Antibody designs against glutathione S-transferase

The target, glutathione S-transferase: MLMDGAEDFRTKYVGMIYQNYDTGKDKYIEELPDRLSKFEAILSHNKSGFLVGDKVSIADYSLFDVLLNHQVLCSSCLDSFPAVKSFVEKMAARPKIKAFLESDAYKKLPINGNGKQ

The starting Fv, with heavy (HC) and light (LC) chains each numbered sequentially: VH: EVQLVESGGGLVQPGGSLRLSCAASGFDLDIYAIHWVRQAPGKGLEWVASINLLFDITSYADSVKGRFTISADTSKNTAYLQMNSLRAEDTAVYYCARLGDFILRFSFLLSEAYWGQGTLVTVSS VL: DIQMTQSPSSLSASVGDRVTITCRASQSVSSYGLAWYQQKPGKAPKLLIYSADTLASGVPSRFSGSRSGTDFTLTISSLQPEDFATYYCQQYNYNGELTFGQGTKVELK

Here is the predicted structure of the unmutated complex.
Amino acid sequence: MLMDGAEDFRTKYVGMIYQNYDTGKDKYIEELPDRLSKFEAILSHNKSGFLVGDKVSIADYSLFDVLLNHQVLCSSCLDSFPAVKSFVEKMAARPKIKAFLESDAYKKLPINGNGKQ
Amino acid sequence: EVQLVESGGGLVQPGGSLRLSCAASGFDLDIYAIHWVRQAPGKGLEWVASINLLFDITSYADSVKGRFTISADTSKNTAYLQMNSLRAEDTAVYYCARLGDFILRFSFLLSEAYWGQGTLVTVSS
Amino acid sequence: DIQMTQSPSSLSASVGDRVTITCRASQSVSSYGLAWYQQKPGKAPKLLIYSADTLASGVPSRFSGSRSGTDFTLTISSLQPEDFATYYCQQYNYNGELTFGQGTKVELK
Repeated sequence: MLMDGAEDFRTKYVGMIYQNYDTGKDKYIEELPDRLSKFEAILSHNKSGFLVGDKVSIADYSLFDVLLNHQVLCSSCLDSFPAVKSFVEKMAARPKIKAFLESDAYKKLPINGNGKQ
Repeated sequence: EVQLVESGGGLVQPGGSLRLSCAASGFDLDIYAIHWVRQAPGKGLEWVASINLLFDITSYADSVKGRFTISADTSKNTAYLQMNSLRAEDTAVYYCARLGDFILRFSFLLSEAYWGQGTLVTVSS
Repeated sequence: DIQMTQSPSSLSASVGDRVTITCRASQSVSSYGLAWYQQKPGKAPKLLIYSADTLASGVPSRFSGSRSGTDFTLTISSLQPEDFATYYCQQYNYNGELTFGQGTKVELK
């Protein structure tokens, strides 16, 4: 269920990036608050600040990855969503994640395969 | 080039223990997950356990929880499967694999799967 | 837990036949985590399809994958002698667990 939500979010993003970036980007960004509000509600209610339970899971890393892509798409997109913003900051601050995000291996990878962002 | 080499299989009595090794080369276990998948003679593929050091996540199939432990030594770039309380039904070829898993930058790793040659574990009196 | 149920469990076919193998998920799953593998006796599995419908490098174009709801399909448009093998679907689920279908053995008629 929660992984389905994060995967649906990713699918919508990927569809925009690869198939209608030039004409659909602005509308995608306009609709983004509706998508983010669902994750805001979930993350606000879970005491751990994770999507499921008390421990980090793959669902959290999947959501984190797609949210990082959205911050490049629209730098202000999380400003109205404090639980989502806090989640991104919490995930980015995990020591192994921080080290990986600063690594050459990560930096060499384009955000998307077609160069759009 | 990516390579995975399993070792440590053999014959063991029920209730015994074995430790399997998966020596990885061509990629960094600090970044990529490793999976153990087994195949009993004449049977299908069964996922056993996974370790993702980057995310600090280990996962186990119900059939092995409490008996098997997956671990890794990044200084040797090697993953391990400690198998305790072995049963006849654990008899299988054990593969280690790097599969199309989620990592940060999701879309670039789904297209690849690398498997070792397998190591045979036989649990018999 | 998500279960992947393959059908049929085995089939007999002739060279040139169109072969269809279905994998049904017990609940909605992501296409991104769905892969198809080919395995021949004594060998490790070989990736054919990833993300439900995308050919892996070096895989002949006679292989294709598709999705309809919770049903994922592997199709071989014209079976070749080297295609007699066992085929598995594989799903990567949200908690980091993998699930394989039970396999479909494709045999020479």

All structures and binding outcomes here are computed, not measured.

1. Would HC Leu110Tyr + LC Gly33Leu be predicted to mature affinity? Yes, modelled affinity improves, and this design becomes the parent, the running best on which new swaps are made. Neither position, in CDR-H3 and CDR-L1 respectively, holds a steady target contact before or after. However, LC Tyr32 gains a hydrogen bond to target Thr11, so the larger side chains may help by positioning the loops.

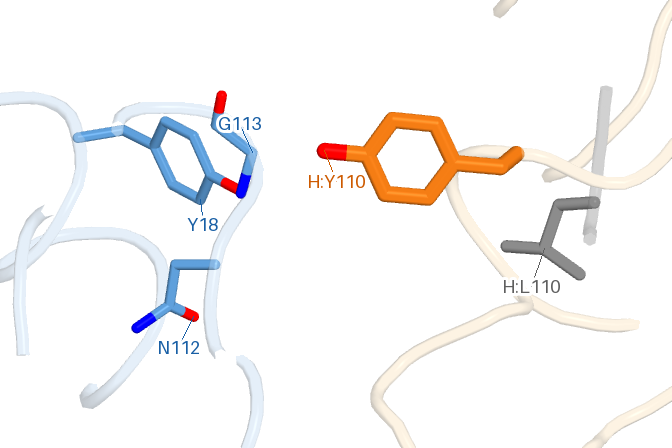
HC Leu110Tyr, with the old side chain gray, the new one orange, and target Tyr18, Asn112 and Gly113 blue. In every panel, a dashed line is a polar contact in that particular model; only those that persist from model to model count as bonds in the text.

2. True or false: HC Phe55Leu + Ile57Asn + Leu104Phe strengthens predicted binding. False; it gets weaker, and the parent stays. In CDR-H2, Leu55 keeps target Tyr61 but loses Ile58 and Ile97, while polar Asn57 only grazes the target Ser57, Ile58 and Tyr61 patch that isoleucine covers. Phe104 in CDR-H3 keeps leucine's partners, which points to thinner CDR-H2 packing as the likely cost.

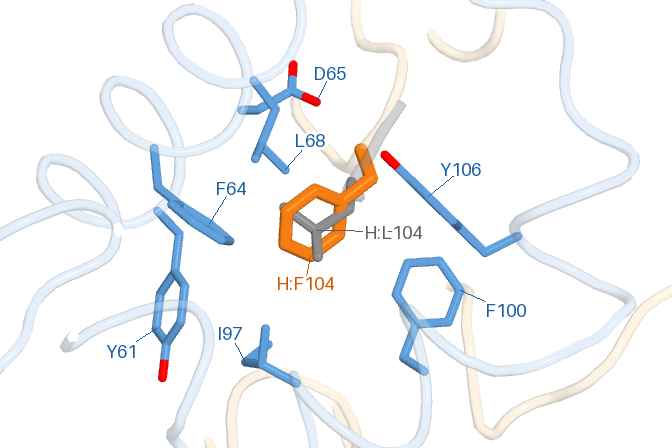
HC Leu104Phe with target Phe64, Asp65, Ile97 and Phe100.

3. Is HC Ile31Leu + LC Tyr94His predicted to strengthen or weaken binding? It is predicted to weaken it greatly. HC Leu31 in CDR-H1 still rests against target Phe100. In CDR-L3, the smaller His94 meets target Met3 and Glu7 but gives up tyrosine's packing against target Ile58, Ala59 and Ser62, along with backbone hydrogen bonds to the first two. That probably removes an anchor.

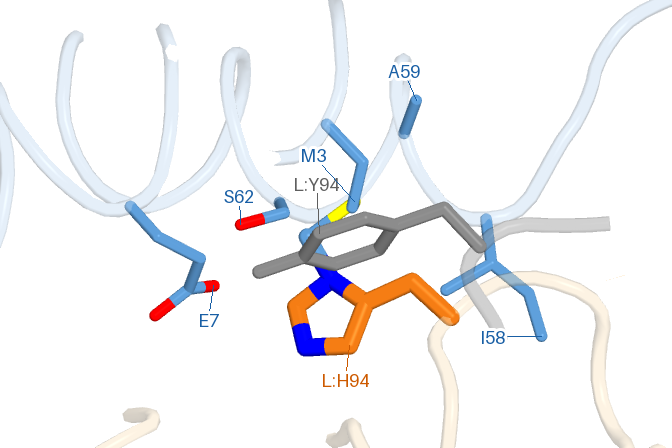
LC Tyr94His with target Met3, Glu7, Ile58, Ala59 and Ser62.

4. Would HC Leu53Thr + Ile57Val count as affinity-maturing? No, predicted affinity erodes sharply. In CDR-H2, Thr53 preserves the backbone hydrogen bond to target Lys96, but the shorter Val57 holds only target Ile58, losing Ser57 and Tyr61. HC Phe55 also loses its backbone bond to target Tyr61, suggesting that modest trimming can unsettle this loop.

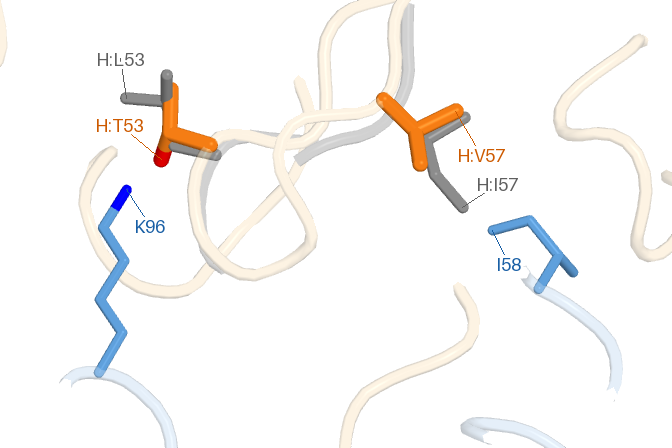
HC Leu53Thr + Ile57Val with target Ile58 and Lys96, the old binder overlaid on the new pose.

5. True or false: LC Ser30Lys + Tyr94Ala tightens binding. False; computed binding weakens. Lys30 in CDR-L1 lies against target Glu7 without serine's hydrogen bond. Ala94 merely brushes target Met3 and Asp4, and the ring's packing and the backbone bonds disappear. Placing a positive charge beside glutamate apparently cannot make up for these losses.

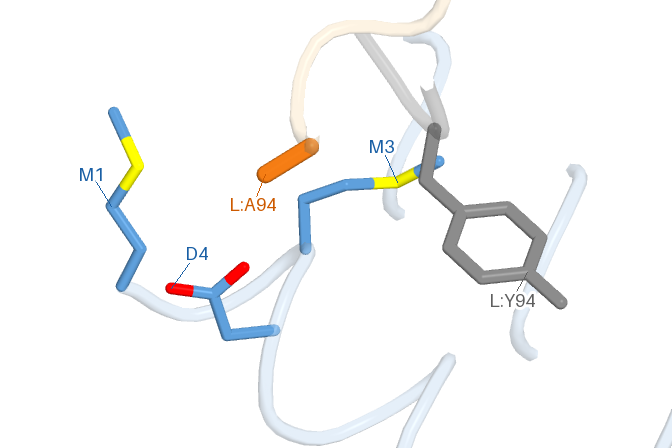
LC Tyr94Ala with target Met1, Met3 and Asp4, the old binder overlaid on the new pose.

6. Is HC Phe55Leu + Ile57Phe + LC Ser31Asp expected to strengthen or weaken binding? It is expected to weaken it greatly. No reliable pose emerges, so the new contacts are unknown. In the parent, both HC residues cover target Ile58 and Tyr61, and the backbone of CDR-L1 Ser31 bonds to target Glu7. Crowding by Phe57 or repulsion between Asp31 and that glutamate could contribute.

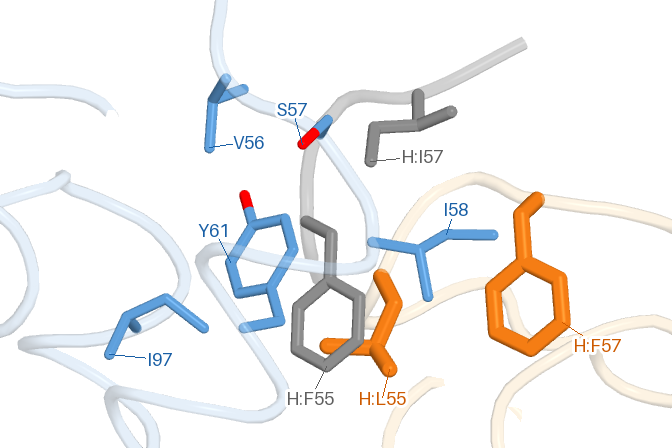
HC Phe55Leu + Ile57Phe with target Ser57, Ile58, Tyr61 and Ile97.

7. Would HC Ile57Thr + Leu109His + LC Tyr32Asp mature affinity? No, predicted affinity falls steeply, and the antibody cannot be placed with confidence. HC Leu109 in CDR-H3 has no steady contact to lose, whereas LC Tyr32 in CDR-L1 lies against target Glu7 and Arg10 and bonds to Thr11. Replacing that ring with an acid, while making HC position 57 more polar, plausibly disrupts two patches.

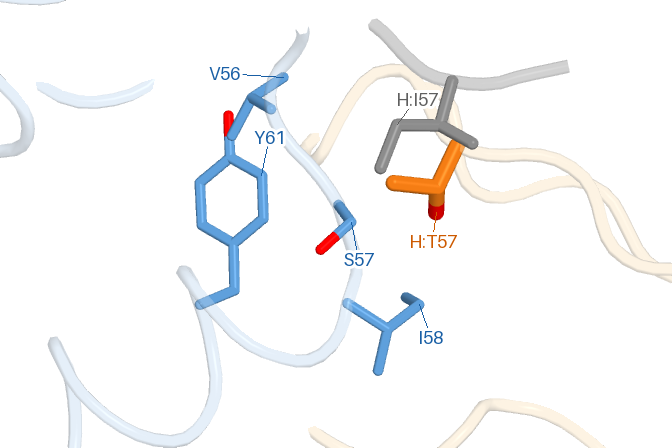
HC Ile57Thr with target Val56, Ser57, Ile58 and Tyr61.

8. True or false: HC Arg105Ser + LC Tyr32Arg + Asn95Leu strengthens binding. False; modelled binding is far weaker, and the pose is uncertain. The parent's Arg105 in CDR-H3 hydrogen-bonds to target Asp65, Tyr106 and Leu109, a network serine is probably too short to maintain. The LC Tyr32 ring goes too, so the blame cannot be separated. Asn95 in CDR-L3 has only a glancing contact with target Met3 to lose.

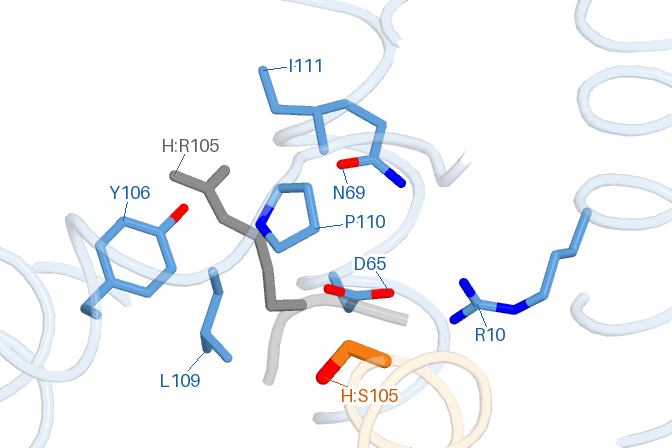
HC Arg105Ser with target Asp65, Tyr106, Leu109, Pro110 and Ile111.

9. Is HC Phe55Met + Phe102Val predicted to strengthen or weaken binding? The prediction is weaker binding. Met55 retains only target Tyr61. In CDR-H3, Phe102 spans target Ile58, Tyr61, Ser62 and Asp65, whereas the small Val102 meets target Phe100 instead. Both swaps withdraw from target Ile58, which may explain the decline.

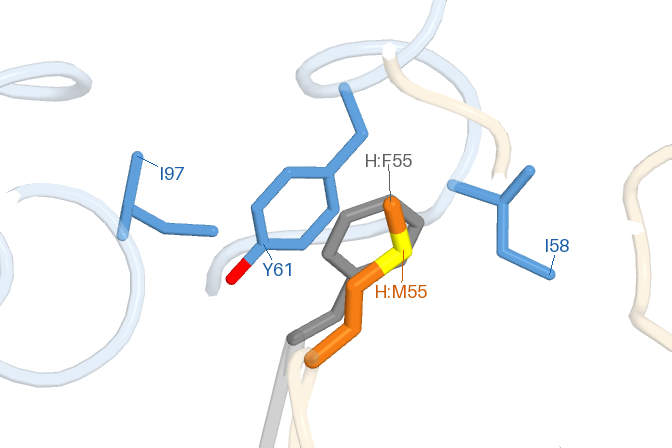
HC Phe55Met with target Ile58, Tyr61 and Ile97.

10. Would HC Arg105Trp + Tyr110Asn + LC Gly96Ile be an affinity-maturing change? No, computed affinity drops sharply, leaving no trustworthy pose. Tryptophan offers bulk but lacks arginine's charge and multiple hydrogen-bond donors, a likely handicap around target Tyr106 and Leu109. The parent's HC Tyr110 has no steady contact and its CDR-L3 Gly96 only skims target Ile58, though replacing either might distort the loops.

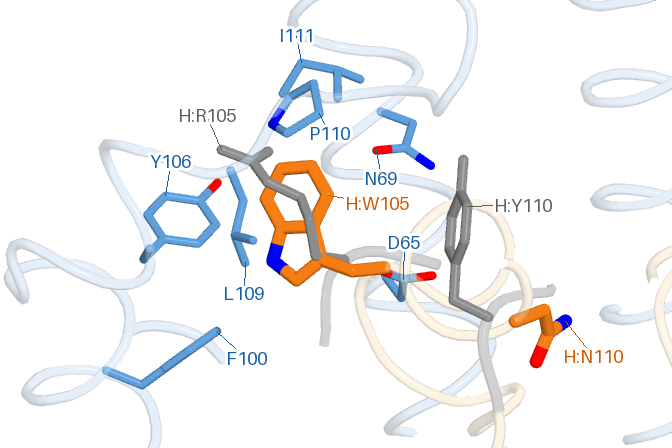
HC Arg105Trp + Tyr110Asn with target Asp65, Tyr106, Leu109 and Ile111.

11. True or false: HC Phe55Leu + Ile103Val + Leu109Arg strengthens binding. True, predicted binding improves, and this design becomes the parent. Leu55 loses target Ile58 and Ile97 but keeps both its packing and its backbone bond with Tyr61. In CDR-H3, position 103 still has no steady contact, Arg109 grazes target Tyr18, and Phe106 gains contact with target Leu109. These small changes do not clearly explain the gain.

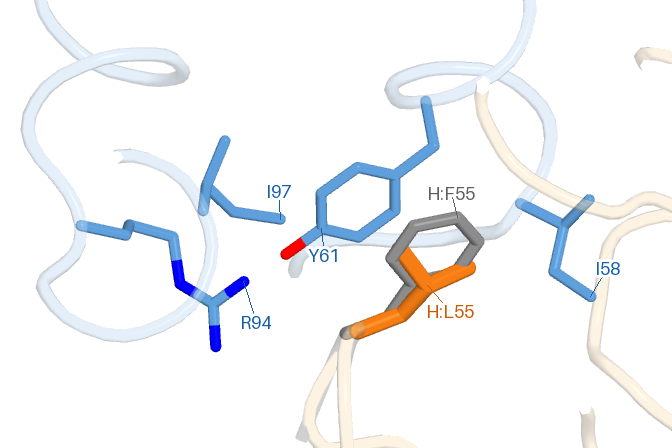
HC Phe55Leu with target Ile58, Tyr61, Arg94 and Ile97.

12. Is HC Leu55Gln + Asp56Gln predicted to strengthen or weaken binding? It is predicted to weaken it severely. Gln55 keeps leucine's contacts with target Tyr61, while its CDR-H2 neighbour trades a faint contact with target Arg94 for one with Lys96. LC Tyr32 loses its bond to target Thr11. The contacts hardly explain so large a drop, though burying a polar amide and removing an acid near basic residues could both hurt.

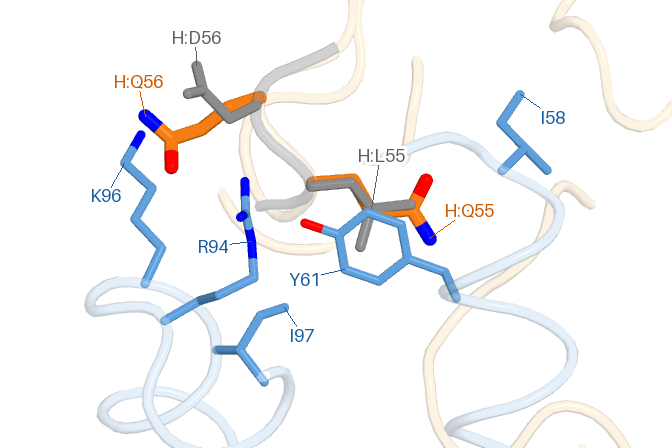
HC Leu55Gln + Asp56Gln with target Tyr61, Arg94 and Lys96.

13. Would HC Phe102Tyr + Phe106Asp + Ser107Asn mature affinity? Yes, predicted affinity rises, and all three CDR-H3 swaps join the parent. The pose shifts, with Tyr102 settling against target Met3, Ile58 and Ser62, and Asp106 letting go of target Leu109. Where serine makes only faint contacts, Asn107 meets target Asn112 and bonds to the Gly113 backbone. HC Asp30 also gains a salt bridge to target Lys96, so new polar links may outweigh the lost packing.

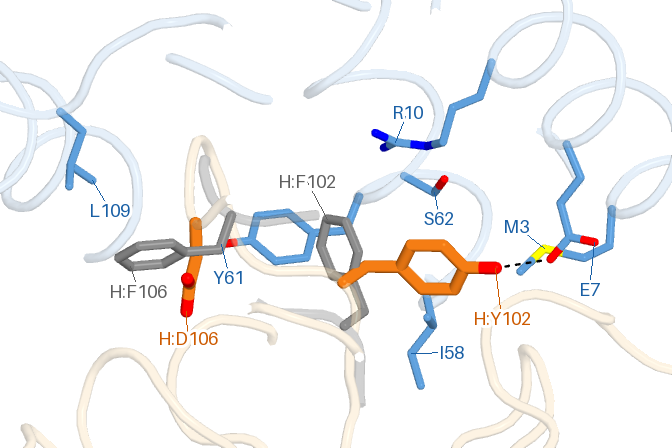
HC Phe102Tyr + Phe106Asp with target Met3, Ile58, Ser62 and Leu109.

14. True or false: HC Leu54Phe + LC Tyr32Gln + Gly96Asp improves binding. False; predicted binding is far weaker. Phe54 in CDR-H2 adds target Phe100, LC Asp96 engages target Ser57 and Ile58, and LC Gln32 keeps target Glu7 and Thr11 but loses Arg10. Meanwhile, HC Leu55 leaves target Val56 and LC Tyr94 loses its backbone bond to target Ile58. The new contacts may displace better ones, and burying aspartate could add a penalty.

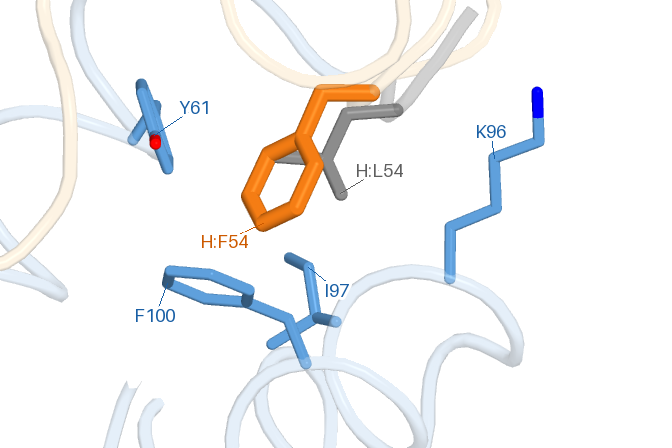
HC Leu54Phe with target Tyr61, Lys96, Ile97 and Phe100.

15. Is HC Asp30Ser + Tyr110Phe + LC Tyr92Gly expected to strengthen or weaken binding? It is expected to weaken it greatly. The pose shifts, and none of the new residues holds a steady contact. CDR-H1 loses the Asp30 salt bridge to target Lys96, and CDR-L3 loses the Tyr92 ring against target Ile58. Both probably matter more than HC Tyr110's light touch on target Arg10.

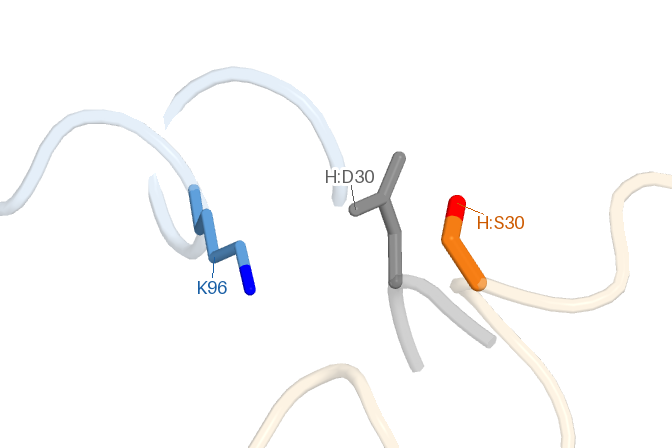
HC Asp30Ser with target Lys96.

Design 13 is the best overall, with a confidently modelled interface and far better predicted binding than the start. It carries HC Phe55Leu + Phe102Tyr + Ile103Val + Phe106Asp + Ser107Asn + Leu109Arg + Leu110Tyr and LC Gly33Leu.

Its sequence: VH: EVQLVESGGGLVQPGGSLRLSCAASGFDLDIYAIHWVRQAPGKGLEWVASINLLLDITSYADSVKGRFTISADTSKNTAYLQMNSLRAEDTAVYYCARLGDYVLRDNFRYSEAYWGQGTLVTVSS VL: DIQMTQSPSSLSASVGDRVTITCRASQSVSSYLLAWYQQKPGKAPKLLIYSADTLASGVPSRFSGSRSGTDFTLTISSLQPEDFATYYCQQYNYNGELTFGQGTKVELK

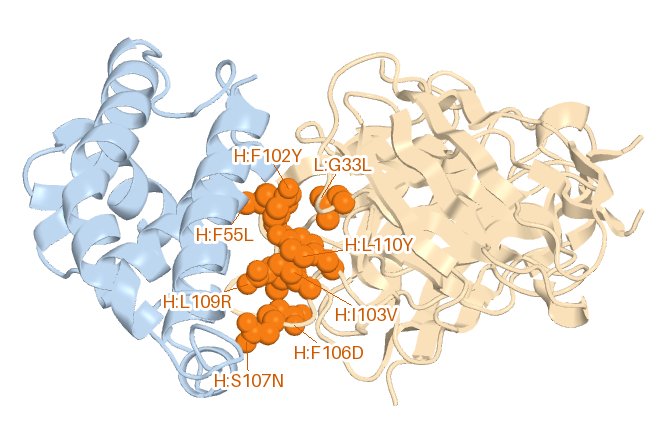
The final complex, with the target pale blue, the binder pale orange and side chains that differ from the start as orange spheres.

What does this target want from a binder? The predictions favor hydrophobic cover over target Ile58, Tyr61, Phe64, Ile97 and Phe100, supplied by HC Ile31, Leu54, Leu55 and Leu104, with HC Ile57 alongside. They favor aromatic rings at HC 102 and LC 92 and 94 around target Ile58, and LC Tyr32 beside target Glu7, Arg10 and Thr11. Polar side chains complete the interface: HC Arg105 and Asn107 hydrogen-bond to the target's C-terminal stretch, while HC Asp30 and Arg109 pair with target Lys96 and Asp65 respectively, although Arg109 also sits near the like charge of target Arg10.

The predictions disfavor every design that replaces HC Ile57, HC Arg105, LC Tyr32 or LC Tyr94, and they argue against making CDR-H2's hydrophobic residues polar. Because the swaps always come in groups, each single-position preference remains an inference.